Designing a minibinder against a bacterial CULT domain-containing protein

The surface that this binder covers on its target, a bacterial CULT domain-containing protein, is a patch of strands and loops rich in aromatic side chains, with polar and charged residues alongside. The 66-residue binder meets it mainly through its first and third helices.

Target sequence: MDVSACFRESDFPAQGPVLEDMDSSELDESGRSALLCRTCGQPVTHLRDRIAVGGKHVHALFNPSGILFEVGCFGQAPGCRFEGEFTHAFTWFAGYAWRFAMCRRCAAHLGWEYRGADGGFAGLIMAELRESQS

Starting binder: QSSKEIEMEFIEKIMYAQFTNPTIEEVKELIEEAKKVEDEEIREEGLRILEFMLKALEEREALANQ

Predicted structure:
Amino acid sequence: MDVSACFRESDFPAQGPVLEDMDSSELDESGRSALLCRTCGQPVTHLRDRIAVGGKHVHALFNPSGILFEVGCFGQAPGCRFEGEFTHAFTWFAGYAWRFAMCRRCAAHLGWEYRGADGGFAGLIMAELRESQS
Amino acid sequence: QSSKEIEMEFIEKIMYAQFTNPTIEEVKELIEEAKKVEDEEIREEGLRILEFMLKALEEREALANQ
Repeated sequence: MDVSACFRESDFPAQGPVLEDMDSSELDESGRSALLCRTCGQPVTHLRDRIAVGGKHVHALFNPSGILFEVGCFGQAPGCRFEGEFTHAFTWFAGYAWRFAMCRRCAAHLGWEYRGADGGFAGLIMAELRESQS
Repeated sequence: QSSKEIEMEFIEKIMYAQFTNPTIEEVKELIEEAKKVEDEEIREEGLRILEFMLKALEEREALANQ
């Protein structure tokens, strides 16, 4: 029945993650710190758009082989095209429905748009992004 | 392999696939595995998600070949 109860989430609290803005002292002051699609260079988001979800900006996920995958949480991701219907099925963030986030230019899969009771965010696969050169 | 084991393996694989940027062939394999899942809600929602991923990957490949 509730497929979200069967998925593995090493970082989620029991009541689901809470969205939090980053502390102003943690904001990157550089205008050159855009995060780009690694495949095509499309500006996707910015270090200034980082937020914390469940108290963390970056959520570490491990596959069965122990390989680390990191999802970064952002308040907006204007370089993404969000596609499809929202679903709670198989969500990495308990209490949040998701749909796909694709690079607006090259259609690479960059992560997901999440929507919950406390608002929404973009969860982006950090390995699919690169920082702009300064 | 029991029905519950098949279901749990599928759930783990589809959750892992969400962030690993799988190939078209890997997604097609997962679609066939979804068909073995007896729970209708898990199977149908899993298929919907996997078919959307497949369409998106095929679109991306078509753009790269233009």

All structures and binding effects here are model predictions, and experiments might show otherwise. Each step alters the parent, meaning the best design so far, and changes always refer to binder residues.

What does Q18L/E45R do to the starting design? It is predicted to impair binding greatly, so the parent stays. In helix 1, Gln18 hydrogen-bonds to the backbone of target Phe90 and rests on Trp112, while Glu45 in helix 3 hydrogen-bonds to target Thr87. Leucine's side chain cannot hydrogen-bond and arginine reverses a charge. Either could matter, but the variant has no reliable modelled placement to inspect.

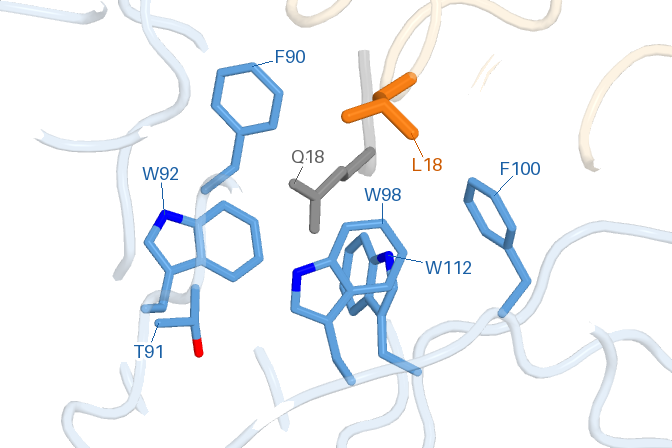
Q18L, with the old side chain in gray, the new one in orange and target residues including Phe90, Trp92 and Trp112 in blue. Throughout, dashed lines are the polar contacts of just the one model drawn; the text counts only contacts that most of the models share.

How does E12M/F19Y fare in helix 1? The modelled interaction gets weaker, and the pair is dropped. Met12 gains contact with target Pro64, but Tyr19 keeps only Phe69 from a target cluster that also includes Leu61, Trp92, Trp112 and Ile125. Its hydroxyl may fit poorly in these greasy surroundings, though neither change is tested alone.

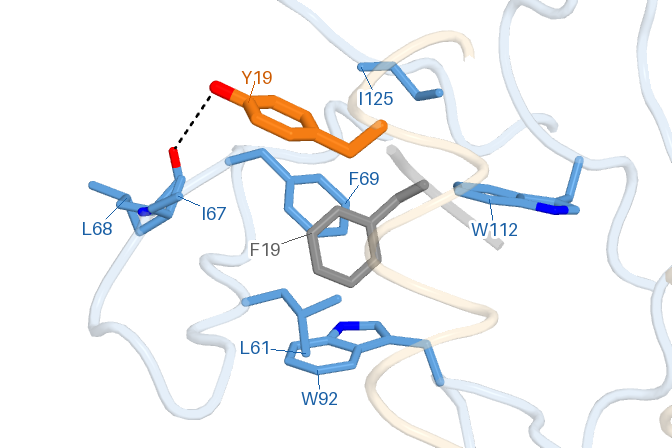
F19Y among target Leu61, Phe69, Trp92, Trp112 and Ile125.

What follows from Q18E/R48P? Predicted binding falls sharply, and the parent stands. Glutamate cannot donate glutamine's hydrogen bond to the backbone of target Phe90. Binder Arg48 only grazes the target, but proline there could disrupt helix 3. Both explanations are tentative, since the variant cannot be placed with confidence.

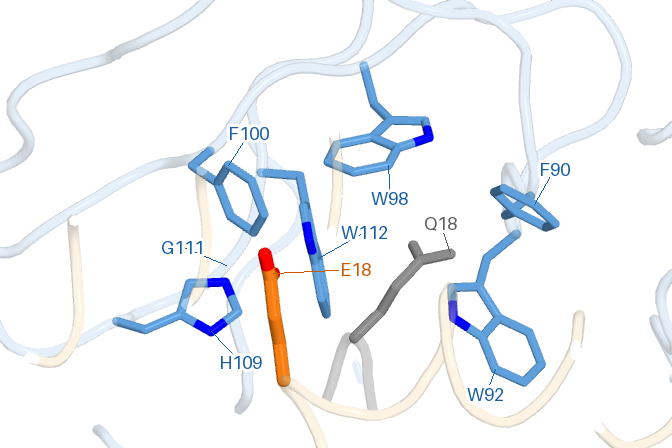
Q18E, laid onto the earlier design's pose, near target Phe90, Trp92 and Trp112.

Does I42L matter? Predicted binding is essentially unchanged, and Ile42 stays. Leucine at this helix 3 position leans on target Phe90, which isoleucine hardly reaches, but the added contact brings no evident benefit.

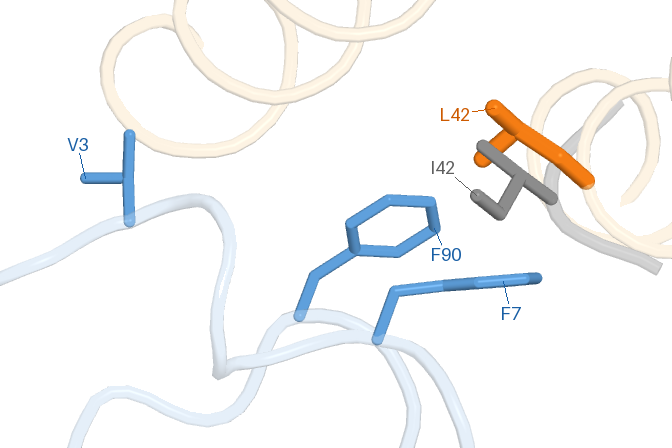
I42L beside target Val3, Phe7 and Phe90.

What happens with Y16N/A56F? The pair is predicted to improve binding and gives the new parent. Where Tyr16 lies against target Asn63 and Phe69, Asn16 hydrogen-bonds to Asn63 and touches Pro64. In helix 3, Ala56 scarcely reaches target Met102, whereas Phe56 meets Phe100, Met102 and His109. A better polar match, a better filled surface or both could be responsible.

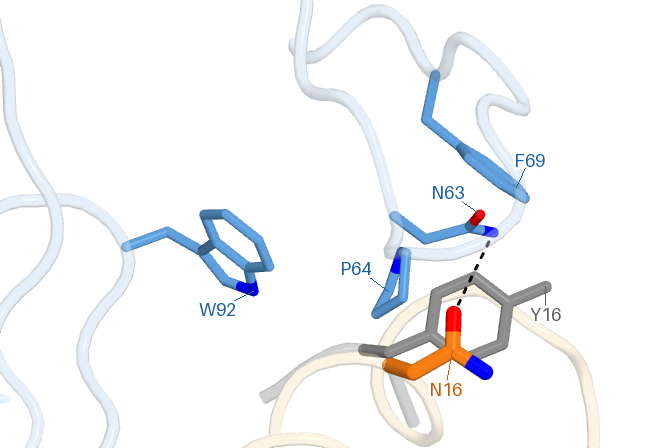
Y16N with target Asn63, Pro64, Phe69 and Trp92.

What is the effect of D39E? The modelled interaction stays about as strong, and the parent is retained. Asp39, in a binder loop, forms a salt bridge with target Arg8. Glutamate finds no lasting partner, and binder Glu7 also loses its bridge to Arg8.

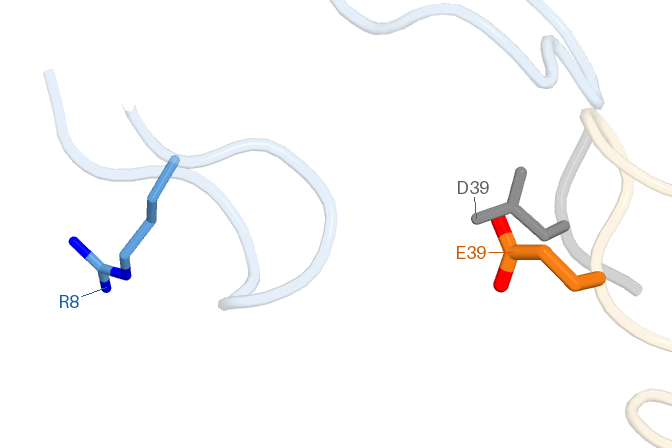
D39E near target Arg8.

And what about D39N? Predicted binding again holds level, so Asp39 remains. The neutral amide gives up the same salt bridges, which suggests that these pairings with target Arg8 contribute little.

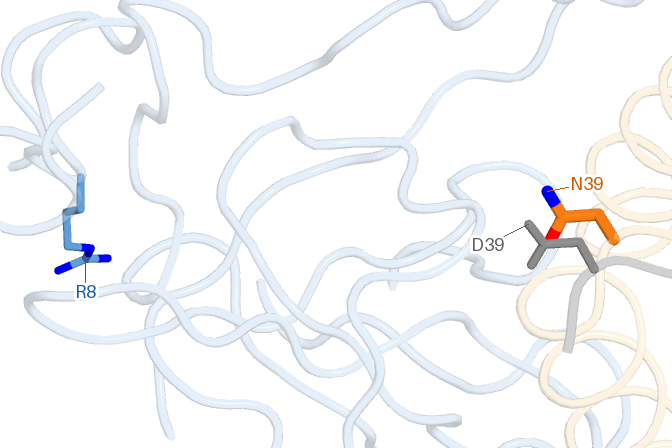
D39N near target Arg8.

How does F19I affect the interface? The modelled interaction gets stronger, and the change is carried forward. Ile19 keeps target Phe69 and Trp112, trading Val71 and Trp92 for Asn63. Nearby, binder Asn16 gains a hydrogen bond to target Ser65, and binder Gln18 gains one to target Trp112. The smaller hydrophobic side chain may let helix 1 settle more favorably.

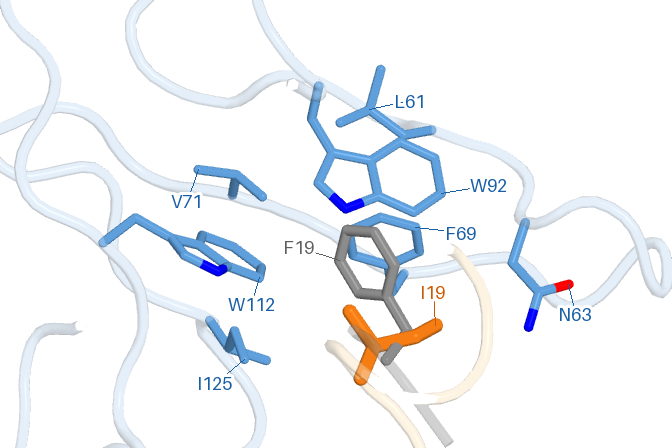
F19I among target Asn63, Phe69, Val71, Trp92 and Trp112.

What comes of I19L/I42A? This step is predicted to impair binding and is set aside. Leu19 touches the same target residues as isoleucine, while Ala42 loses the contact that Ile42 now makes with target Phe90. Binder Gln18 also loses hydrogen bonds to target Phe90 and Trp92. The cost could come from altered shape at 19 or lost bulk at 42.

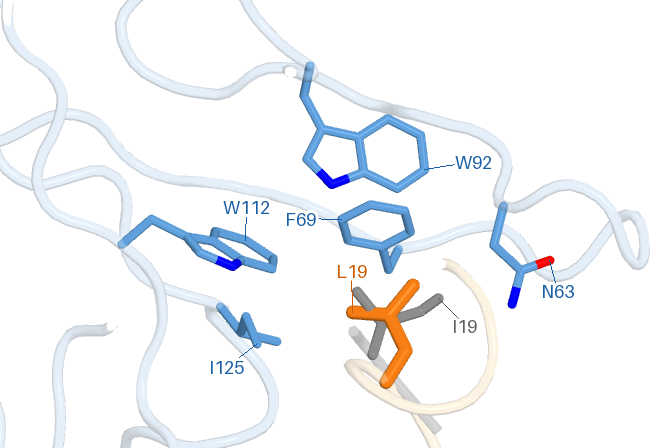
I19L with target Asn63, Phe69 and Trp112.

Where does Q18V/F56L lead? The modelled interaction gets much weaker, leaving the parent in place. Gln18 hydrogen-bonds to target Phe90, Trp92 and Trp112, and through its own backbone to His109. Valine retains only packing against target Trp98. Leu56 touches target Glu83 and Phe100 as well as Met102, so the lost hydrogen bonds are the more visible explanation, though not an isolated one.

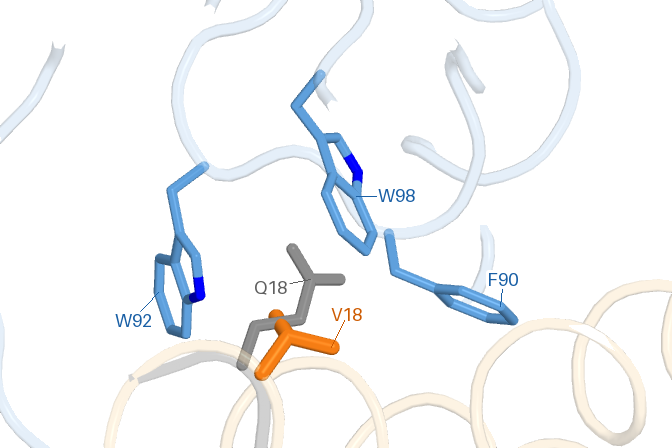
Q18V near target Phe90, Trp92 and Trp98, with the old binder laid onto the new pose.

What does E45V/F56L do? It is predicted to impair binding severely and is discarded. Val45 touches target Phe7 but gives up the Thr87 hydrogen bond and the Ala89 contact, and binder Ile49 loses target Phe100. Leu56 has the same partners as in the previous step. Since both steps share F56L, losing the aromatic ring may contribute to both results.

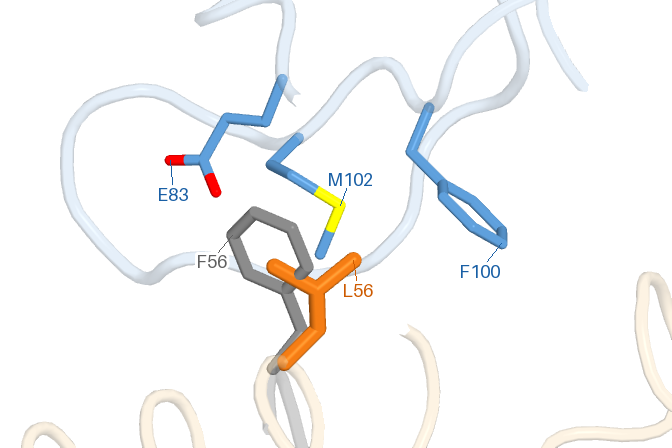
F56L near target Glu83, Phe100 and Met102, with the old binder laid onto the new pose.

How does helix 3 take I42W/F52Y? Modelled binding weakens, and neither change is kept. Trp42 reaches target Phe7 and Arg8 in addition to Phe90, while Tyr52 holds target Gly84 and Phe100 but loses Glu83. The bulky indole or the added hydroxyl may fit awkwardly; the contacts do not settle which.

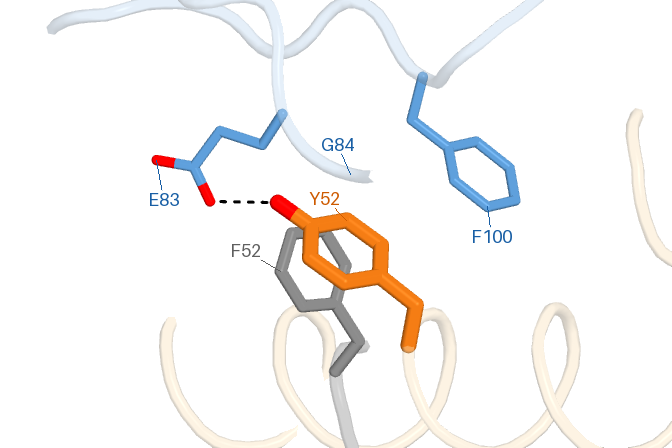
F52Y beside target Glu83, Gly84 and Phe100.

What is the result of F10L/M15S in helix 1? The modelled interaction gets far weaker, so the parent continues. Phe10 has little target contact to lose, but Met15 nestles against target Pro64, Phe90 and Trp92. Small, polar serine only brushes the surface, and binder Gln18 loses its hydrogen bonds to target Phe90 and Trp92. Removing methionine seems the likelier cause.

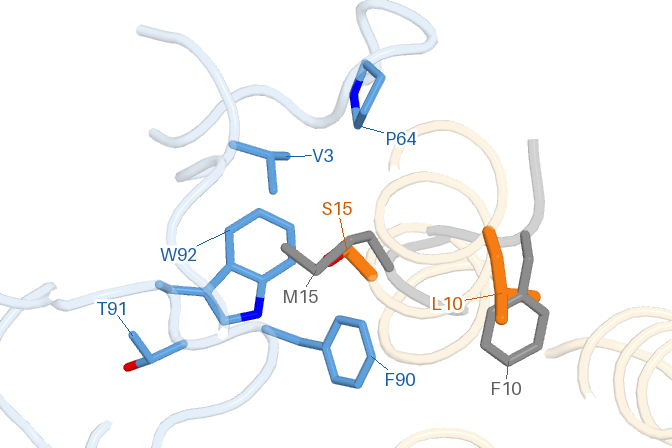
M15S and F10L with target Val3, Pro64, Phe90 and Trp92.

Does I49L make a difference? It is predicted to impair binding, and Ile49 is retained. Both side chains reach from helix 3 to target Phe90, Trp98 and Phe100, so the contacts do not explain the result. Isoleucine's branching may simply fit these rings better.

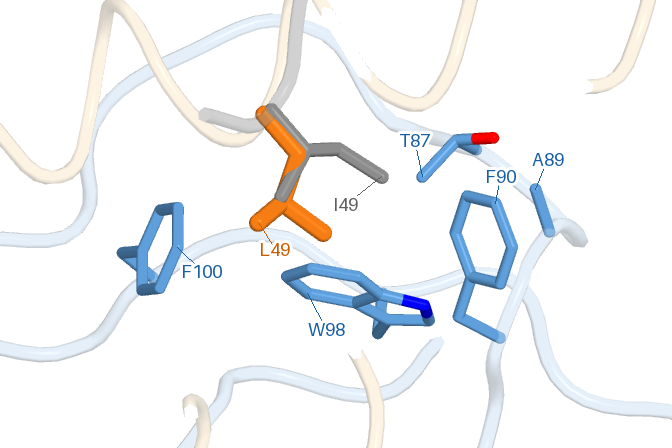
I49L against target Phe90, Trp98 and Phe100.

What happens with Q18M/P22A? The modelled interaction gets weaker, and the parent is unchanged. Met18 lies against target Phe90, Trp98 and Trp112 and keeps the backbone bond to His109, but lacks glutamine's side-chain hydrogen bonds. Loop position 22 has no stable target contact either way, although removing proline could loosen the binder.

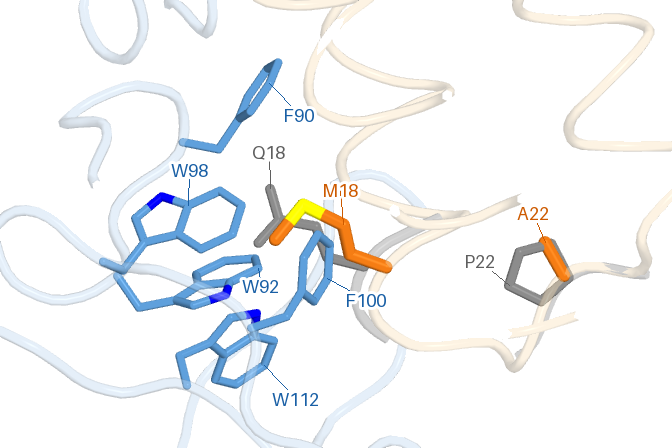
Q18M and P22A with target Phe90, Trp98 and Trp112, the old binder laid onto the new pose.

And with Q18M/T20G? This pair is predicted to improve binding, and both changes are adopted. Met18 rests on target Phe90 and Trp98. Thr20 in the loop only skims target Asn63, and glycine makes no lasting contact, but binder Ile19 shifts from target Trp112 to Ile125 and binder Glu12 gains target Val3. Glycine's flexibility may help accommodate methionine. Because Q18M appears with opposite outcomes, its companion change seems to matter.

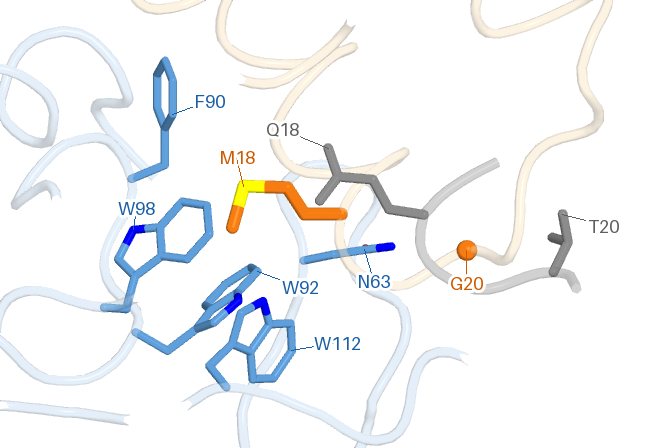
Q18M and T20G with target Asn63, Phe90 and Trp98.

The best design overall carries Y16N/Q18M/F19I/T20G/A56F. It is predicted to bind far better than the starting design, with a confidently modelled interface.

Final binder: QSSKEIEMEFIEKIMNAMIGNPTIEEVKELIEEAKKVEDEEIREEGLRILEFMLKFLEEREALANQ

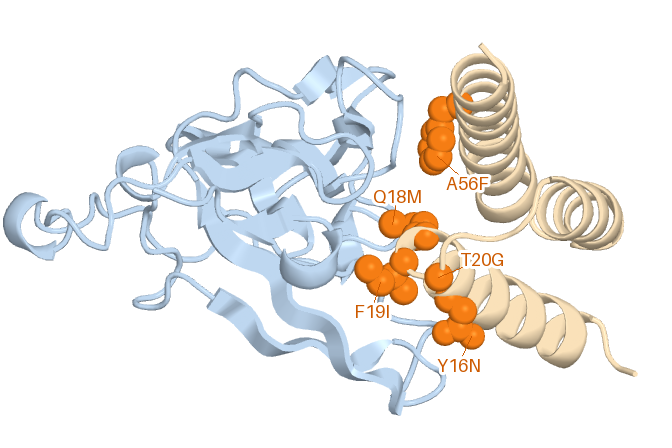
The final complex, with the target in pale blue, the binder in pale orange and side chains that differ from the start as orange spheres.

The predictions favor hydrophobic cover for the target's aromatic patch. On binder helix 1, that means Met15 against target Phe90 and Trp92, supported by binder Ile11 and Ile14, and a compact isoleucine at 19 against target Phe69. On helix 3, it means isoleucine at 49 and phenylalanines at 52 and 56 around target Phe100. The favored polar partners are binder Asn16 for target Asn63 and Ser65, and binder Glu45 for target Thr87. Position 18 suits either a hydrogen-bonding glutamine or methionine accompanied by glycine at 20, while the salt bridge from position 39 appears dispensable.

The predictions disfavor leucine at 49. With less certainty, because the changes come in pairs, they also argue against serine at 15, leucine, valine or glutamate at 18, tyrosine at 19 or 52, arginine or valine at 45, proline at 48 and leucine at 56.